Side-chain replacements in a minibinder against a Saccharospirillaceae phosphatase-like domain

The target is the beta-lactamase hydrolase-like protein phosphatase-like domain-containing protein from Saccharospirillaceae.

Target sequence: MIQLIKTLLSGEKAMNWTQIAENYWVAPQLNADDIANAANQGIEVIMCNRPDGEEAGQPSAEEMKQLAGEAGLEFVFLPMQGPNFTEDYVATVKQLNADGRRVLAYCRSGNRSSILYNAATNA

Starting binder sequence: QMSEEEARREAQRRAKYLQLGAQYYKYLKDYNAGKLSKEEERKMYEIWQQLQEGHKKYPESFR

A model of the two together, with the target as the first chain:
């Protein structure tokens, strides 16, 4: 049943999210469809690790925050220039993890989001 | 369009940067608490430098 449904609904599986922990996914730049899918899959928090203005046509963090809010999701903005994060960024991720929050974090490719999560959980 | 070999090298670099990020934070936490020896401060700075050099040389590992 589920496998047949996925075959028939090819658009349903267009997500490039990588689950890196039980409650934590990383992804490339999200769009409005990703936000809706996140809500349907039980994601509770959208985390943006991408600074505004990295690429022409990039949705701003404020636009993504509005989309997340309309879908009932919390939005957290922790922009990273390259590998650069602060102790406060790590504290935020640690708190979300301790609270068991289901988080979808993104930047351009998900790599910066992975760096931050790994620092918060393997340091 | 990344070849399979380039993809493997990129994955290896990403694994290195994940480890360096975790090592950096471990020192950064103790640094902010004033608990690092001078040798540990040097190690923290060297890790920071490796991350910055990696970002300059391989920006795609930090996209």
């Amino acid at each position: 049943m589920i496998q047949l449904i996925k075959t028939l609904l090819s658009g349903e599986k267009a997500m490039n999210w990588t689950q890196i922990a039980e409650n934590y996914w990383v992804a490339p730049q999200l769009n409005a469809d990703d936000i809706a899918n996140a809500a349907n899959q039980g994601i509770e928090v959208i985390m943006c690790n991408r600074p505004d203005g990295e690429e022409a046509g990039q949705p701003s963090a404020e636009e993504m925050k509005q989309l997340a809010g309309e879908a009932g999701l919390e939005f957290v903005f922790l922009p990273m220039q390259g590998p650069n994060f602060t102790e406060d960024y790590v504290a935020t991720v640690k708190q979300l993890n301790a609270d068991g929050r289901r988080v979808l974090a993104y930047c351009r490719s998900g790599n910066r989001s992975s760096i931050l999560y790994n620092a918060a959980t393997n340091a | 369009q990344m070849s399979e070999e380039e993809a493997r090298r990129e994955a290896q670099r990403r694994a290195k940067y994940l480890q360096l990020g975790a090592q950096y934070y471990k020192y950064l936490k103790d640094y902010n608490a004033g608990k690092l020896s001078k040798e540990e401060e040097r190690k923290m700075y060297e890790i920071w430098q490796q991350l910055q050099e990696g970002h300059k040389k391989y920006p795609e590992s930090f996209r």

All structures and binding outcomes here are predictions from modeled interfaces, not measurements.

Mutant 1. Consider lysine in place of the binder's Ala22, which is predicted to bind far worse than the parent sequence (the best design so far, here the starting one). Ala22, in helix 1, just grazes the target's Asn118, Ala119, Asn122 and Ala123. The mutant has no reliable modeled pose, but a long, charged side chain probably lacks room where a methyl group already meets the target. Alanine stays.

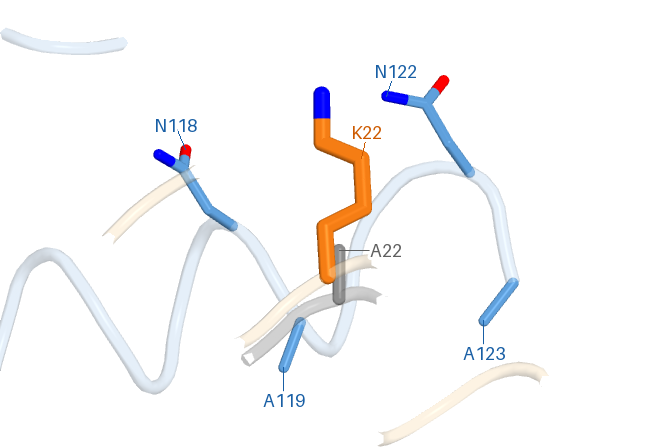
Lysine in place of Ala22 beside target Asn118, Ala119, Asn122 and Ala123, with the old side chain gray, the new one orange and target residues blue. Here and below, any dashes link polar atoms that lie close in one sampled model; a bond that most other predictions lack is treated as absent in the text.

Mutant 2. The predicted affinity conferred by alanine in place of Gln52 falls far below that of the parent sequence. From binder helix 2, the glutamine hydrogen-bonds to Asn84 in a target loop. Alanine has no side-chain donor or acceptor, which may be why the mutant cannot be placed with confidence. Glutamine is retained.

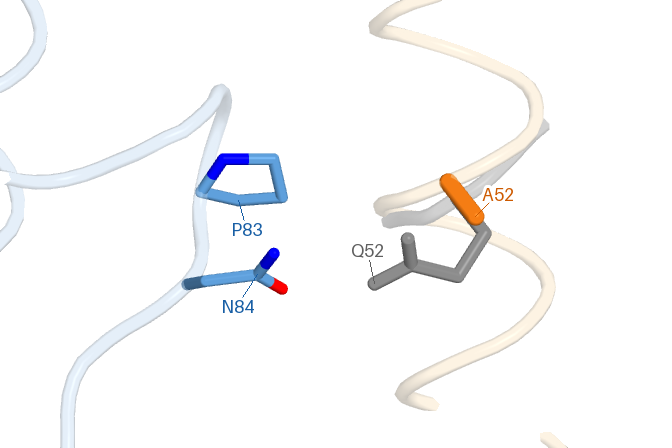
Alanine in place of Gln52, with target Pro83 and Asn84.

Mutant 3. Predicted affinity for the target with lysine in place of Leu18: sharply reduced. This helix 1 leucine rests against Ser114, Ile115 and Asn118 on a target helix and has a backbone hydrogen bond with Asn118. No dependable pose emerges for lysine, whose charge would likely be costly to bury beside Ile115. The replacement is dropped.

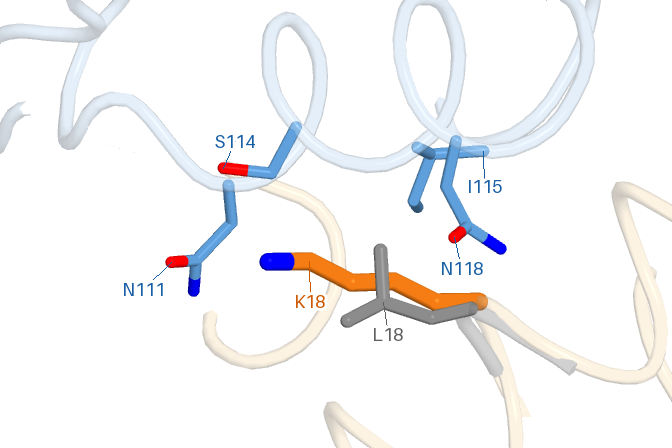
Lysine in place of Leu18, overlaid on the parent's pose, with target Ser114, Ile115 and Asn118.

Mutant 4. Consider threonine in place of Leu18, which is also expected to weaken binding greatly. The mutant's position on the target is uncertain. Threonine is uncharged, but it is shorter and more polar than leucine and less comfortable in a helix, so it may cover the target's Ser114, Ile115 and Asn118 poorly. Leucine stays.

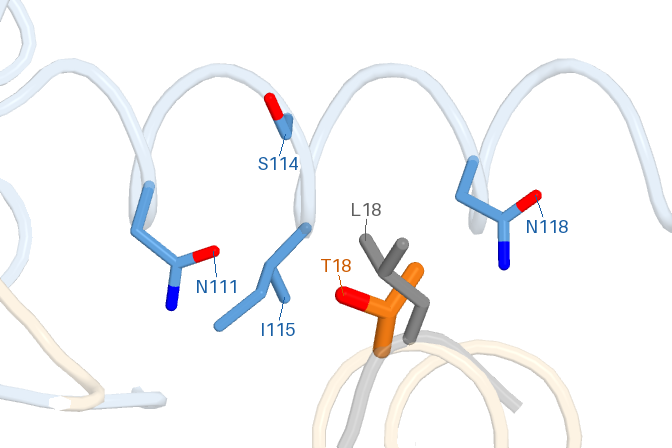
Threonine in place of Leu18, with target Ser114, Ile115 and Asn118.

Mutant 5. The computed affinity conferred by phenylalanine in place of His55 trails that of the parent sequence by a wide margin. In binder helix 2, histidine lies against the target's Gly82 and Pro83. Phenylalanine keeps these contacts and adds Gln81, so the contacts do not explain the loss. Removing the ring's polar nitrogens might matter. The replacement is not kept.

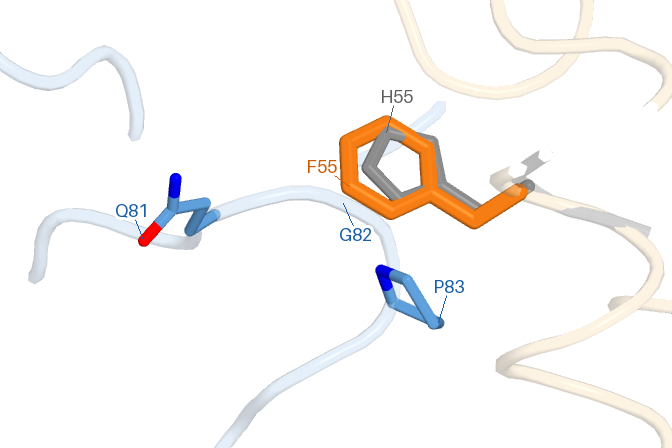
Phenylalanine in place of His55, with target Gln81, Gly82 and Pro83.

Mutant 6. Modeled affinity for the target with proline in place of Ser61: much reduced. Ser61 sits in the binder's C-terminal loop and has a backbone hydrogen bond with the target's Asn111. Proline lacks an amide hydrogen and restricts the backbone, either of which could upset this loop, though the mutant yields no trustworthy pose to show how. Serine remains.

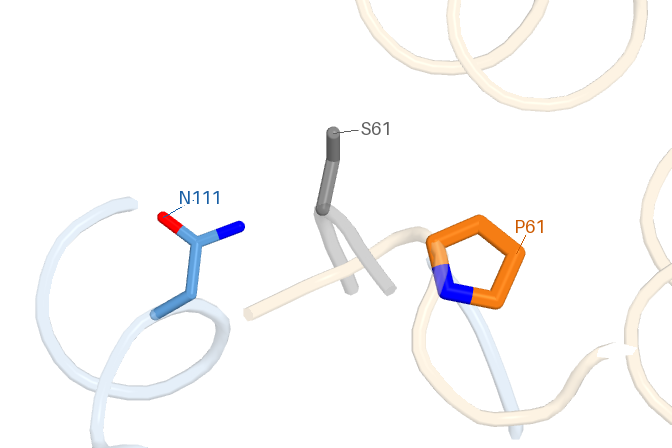
Proline in place of Ser61, with target Asn111.

Mutant 7. Consider isoleucine in place of Lys26, which leaves predicted binding about the same. Both side chains reach from binder helix 1 to touch the target's Ala123. The contact apparently needs neither a positive charge nor lysine's length. With no clear gain, the parent sequence keeps lysine.

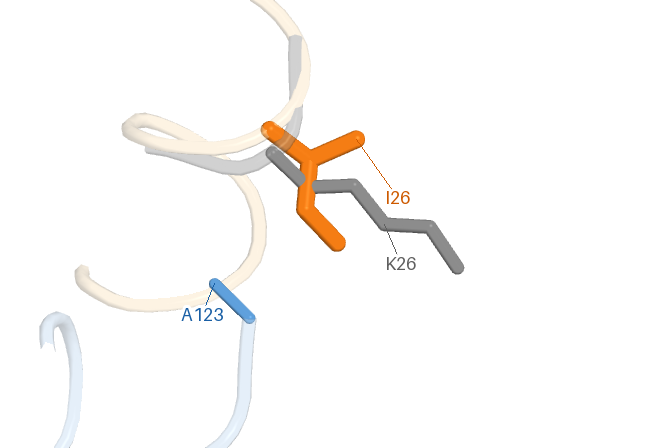
Isoleucine in place of Lys26, with target Ala123.

Mutant 8. The expected affinity conferred by lysine in place of Leu28 trails that of the parent sequence. Leucine, in helix 1, only brushes the target's Glu87, and lysine does no more despite the opposite charges. Meanwhile the binder's Tyr25 loses its contact with the target's Lys94. The replacement may disturb how this part of the helix sits, and it is discarded.

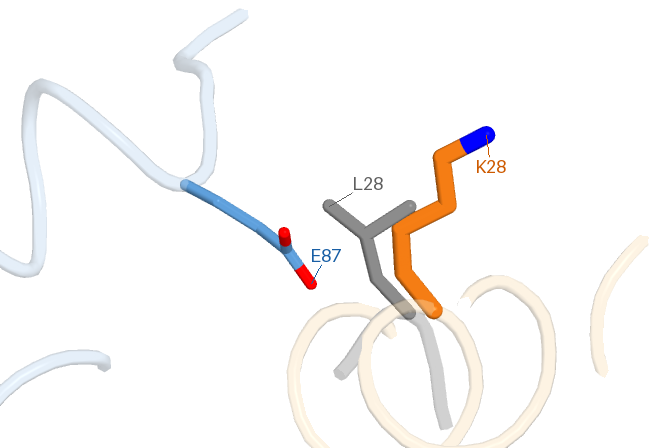
Lysine in place of Leu28, with target Glu87.

Mutant 9. Predicted affinity for the target with alanine in place of Leu18: greatly reduced. The mutant has no convincing pose. Alanine suits a helix and carries no charge, but its methyl group can hardly fill leucine's place against the target's Ser114, Ile115 and Asn118. Together with lysine and threonine, it suggests that the site needs both bulk and nonpolar character. Leucine is kept.

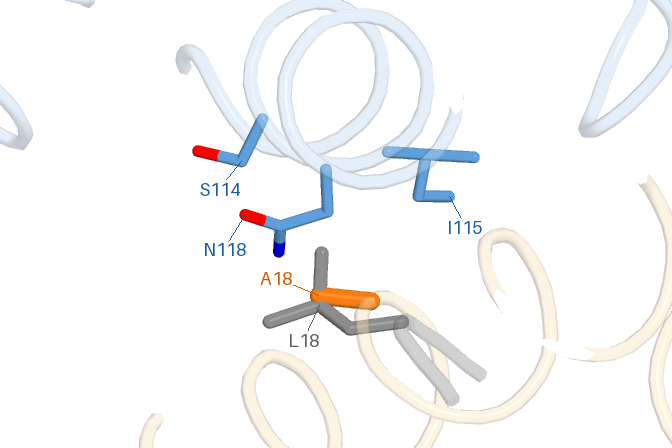
Alanine in place of Leu18, with target Ser114, Ile115 and Asn118.

Mutant 10. Consider tryptophan in place of His55, which is predicted to improve binding. The indole preserves histidine's contacts with the target's Gly82 and Pro83 and extends to Gln81. Phenylalanine touches the same residues yet fares far worse, so that reach alone cannot be the reason. Tryptophan offers a broader face to the loop and, like histidine, has a ring NH. Either might contribute, although no hydrogen bond is seen. This mutant becomes the parent sequence.

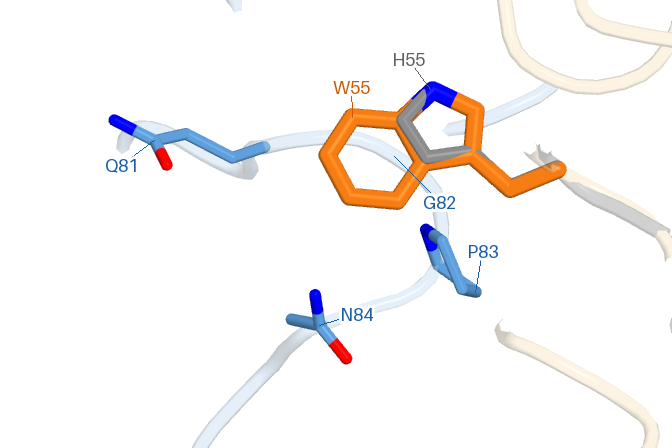
Tryptophan in place of His55, with target Gln81, Gly82, Pro83 and Asn84.

Mutant 11. The modeled affinity conferred by phenylalanine in place of Leu28 lies far below that of the Trp55 parent sequence. Leucine's light touch on the target's Glu87 does little to explain this, and the mutant cannot be positioned reliably. Since lysine also does poorly, leucine's particular shape may help seat helix 1 or support the binder's own fold. Leucine stays.

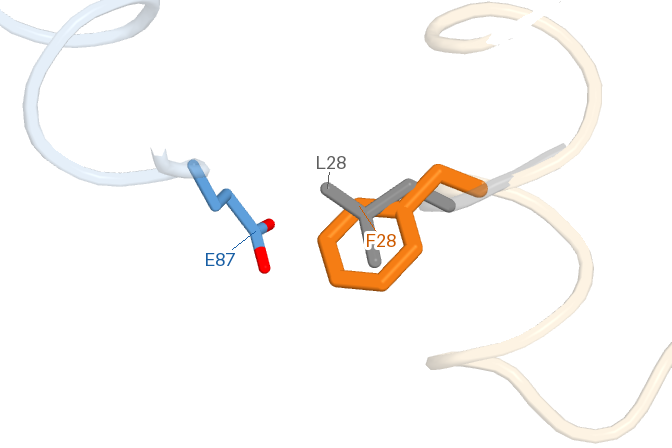
Phenylalanine in place of Leu28, with target Glu87.

Mutant 12. Computed affinity for the target with leucine in place of Phe62: sharply reduced. From the binder's C-terminal loop, phenylalanine bridges the target's Gly82 and Pro83 on one hand and Ile115 on the other, with a backbone hydrogen bond to Arg112. The leucine mutant finds no well-defined pose. Being nonpolar is apparently not enough, and the broad, flat ring may be needed to span both surfaces. Phenylalanine is retained.

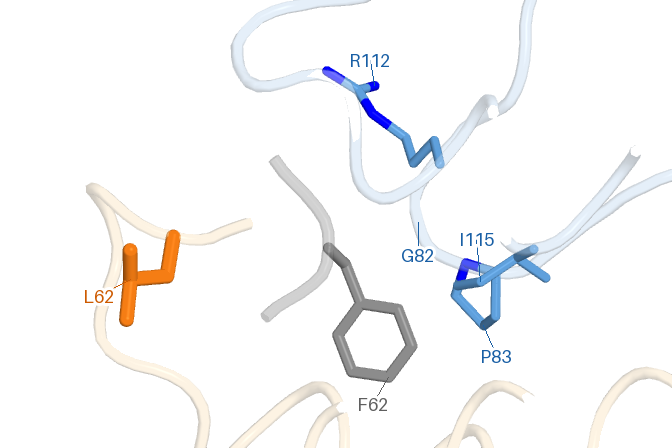
Leucine in place of Phe62, overlaid on the parent's pose, with target Gly82, Pro83, Arg112 and Ile115.

Mutant 13. Consider glutamine in place of Arg14, which is expected to strengthen binding. Arginine, in binder helix 1, both lies against the target's Asn111 and hydrogen-bonds to it. Glutamine keeps the packing without the hydrogen bond, so the contacts do not account for the gain. Shedding a positive charge near a target region bearing Arg108 and Arg112 is one possible cause. Gln14 joins Trp55 in the parent sequence.

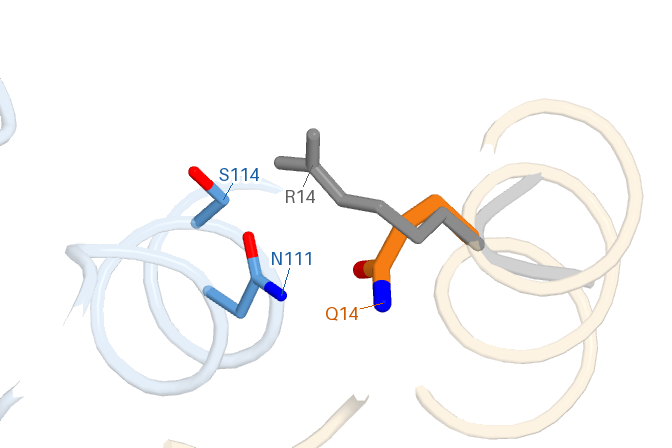
Glutamine in place of Arg14, with target Asn111 and Ser114.

Mutant 14. The predicted affinity conferred by alanine in place of Glu4 roughly equals that of the parent sequence. Near the start of binder helix 1, neither residue makes a lasting contact with the target, which fits the lack of effect. Glutamate stays.

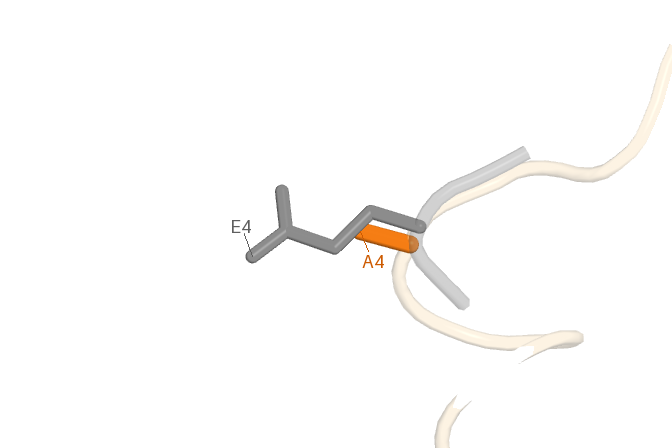
Alanine in place of Glu4, with no target residue close enough to draw.

Mutant 15. Modeled affinity for the target with aspartate in place of Arg63: improved. The binder's last residue forms backbone-to-backbone hydrogen bonds with the target's Arg108 and Ser109, lies against Arg108, and has a backbone hydrogen bond with Arg112. As arginine, it also brings a positive charge close to Arg108. Aspartate preserves the bonds and packing while removing that repulsion, the likely source of the gain, although no salt bridge appears. Asp63 is carried into the parent sequence.

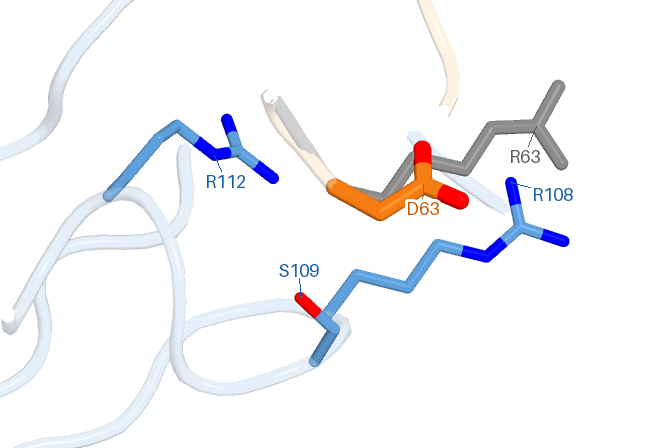
Aspartate in place of Arg63, with target Arg108, Ser109 and Arg112.

Mutant 16. Consider valine in place of Tyr25, which makes little difference to predicted binding. In the current parent sequence, this helix 1 tyrosine touches the target's Phe85, Glu87, Val90, Lys94 and Ala123. Valine gives up Glu87 and Lys94, keeps the others and picks up Ala119. The nonpolar part of the patch seems to matter most, and a smaller side chain can cover it. Tyrosine is kept.

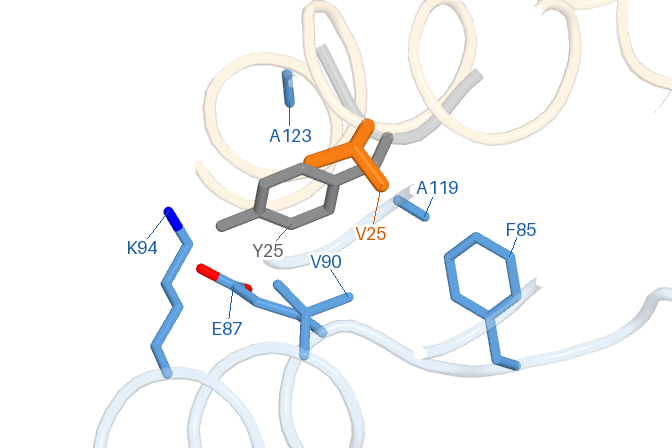
Valine in place of Tyr25, with target Phe85, Glu87, Val90, Lys94, Ala119 and Ala123.

Mutant 17. The computed affinity conferred by histidine in place of Leu51 falls well short of that of the parent sequence, a large loss. Leucine, in binder helix 2, sits against the target's Pro83. The mutant's placement is uncertain, but a rigid, polar imidazole probably makes a poorer partner for the proline's hydrocarbon ring at this spot. Leucine remains.

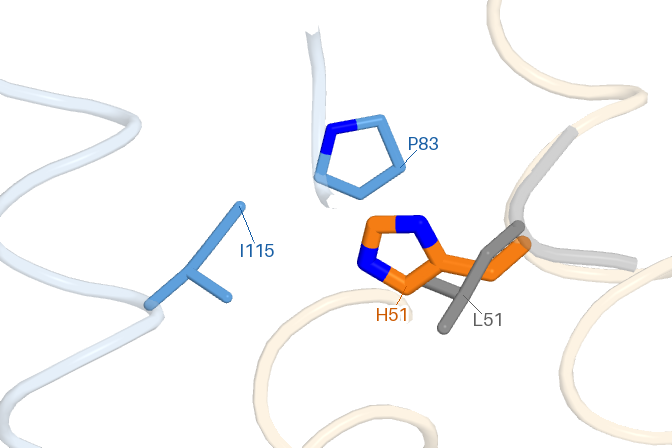
Histidine in place of Leu51, overlaid on the parent's pose, with target Pro83 and Ile115.

The best design overall carries Gln14, Trp55 and Asp63. It is predicted to bind far better than the starting design, and its interface is modeled with confidence.

Final binder sequence: QMSEEEARREAQRQAKYLQLGAQYYKYLKDYNAGKLSKEEERKMYEIWQQLQEGWKKYPESFD

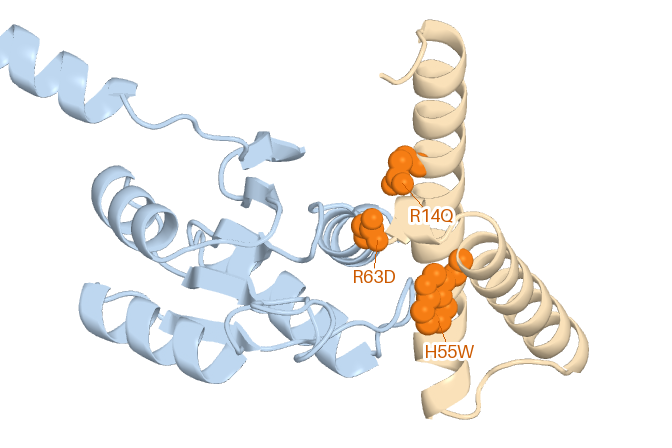
The whole final complex, with the target pale blue, the binder pale orange and the side chains that differ from the start as orange spheres.

Against this target, the predictions favor a binder that covers both the Gln81 to Asn84 loop and the helix bearing Ile115. At the loop, they favor leucine at binder position 51 against Pro83, glutamine at 52 to hydrogen-bond with Asn84, and tryptophan at 55. At the helix, they favor a bulky nonpolar residue such as leucine at 18 and a small one such as alanine at 22. The aromatic ring of binder Phe62 links the two surfaces.

Near the target's Arg108, Asn111 and Arg112, the predictions prefer neutral glutamine at binder position 14 and acidic aspartate at 63, with the backbone hydrogen bonds of residues 61 to 63 intact. Toward the target's Phe85 and Val90, position 25 accepts tyrosine or valine, while 28 does best as leucine. The final model also has binder Tyr24 against Phe85 and binder Asn32 hydrogen-bonded to Glu87, though neither is tested by replacement. Positions 4 and 26 tolerate the replacements tried.

The predictions argue against arginine at binder positions 14 and 63, lysine at 18, 22 or 28, smaller side chains at 18, 52 or 62, histidine at 51, proline at 61, and phenylalanine at 28 or 55.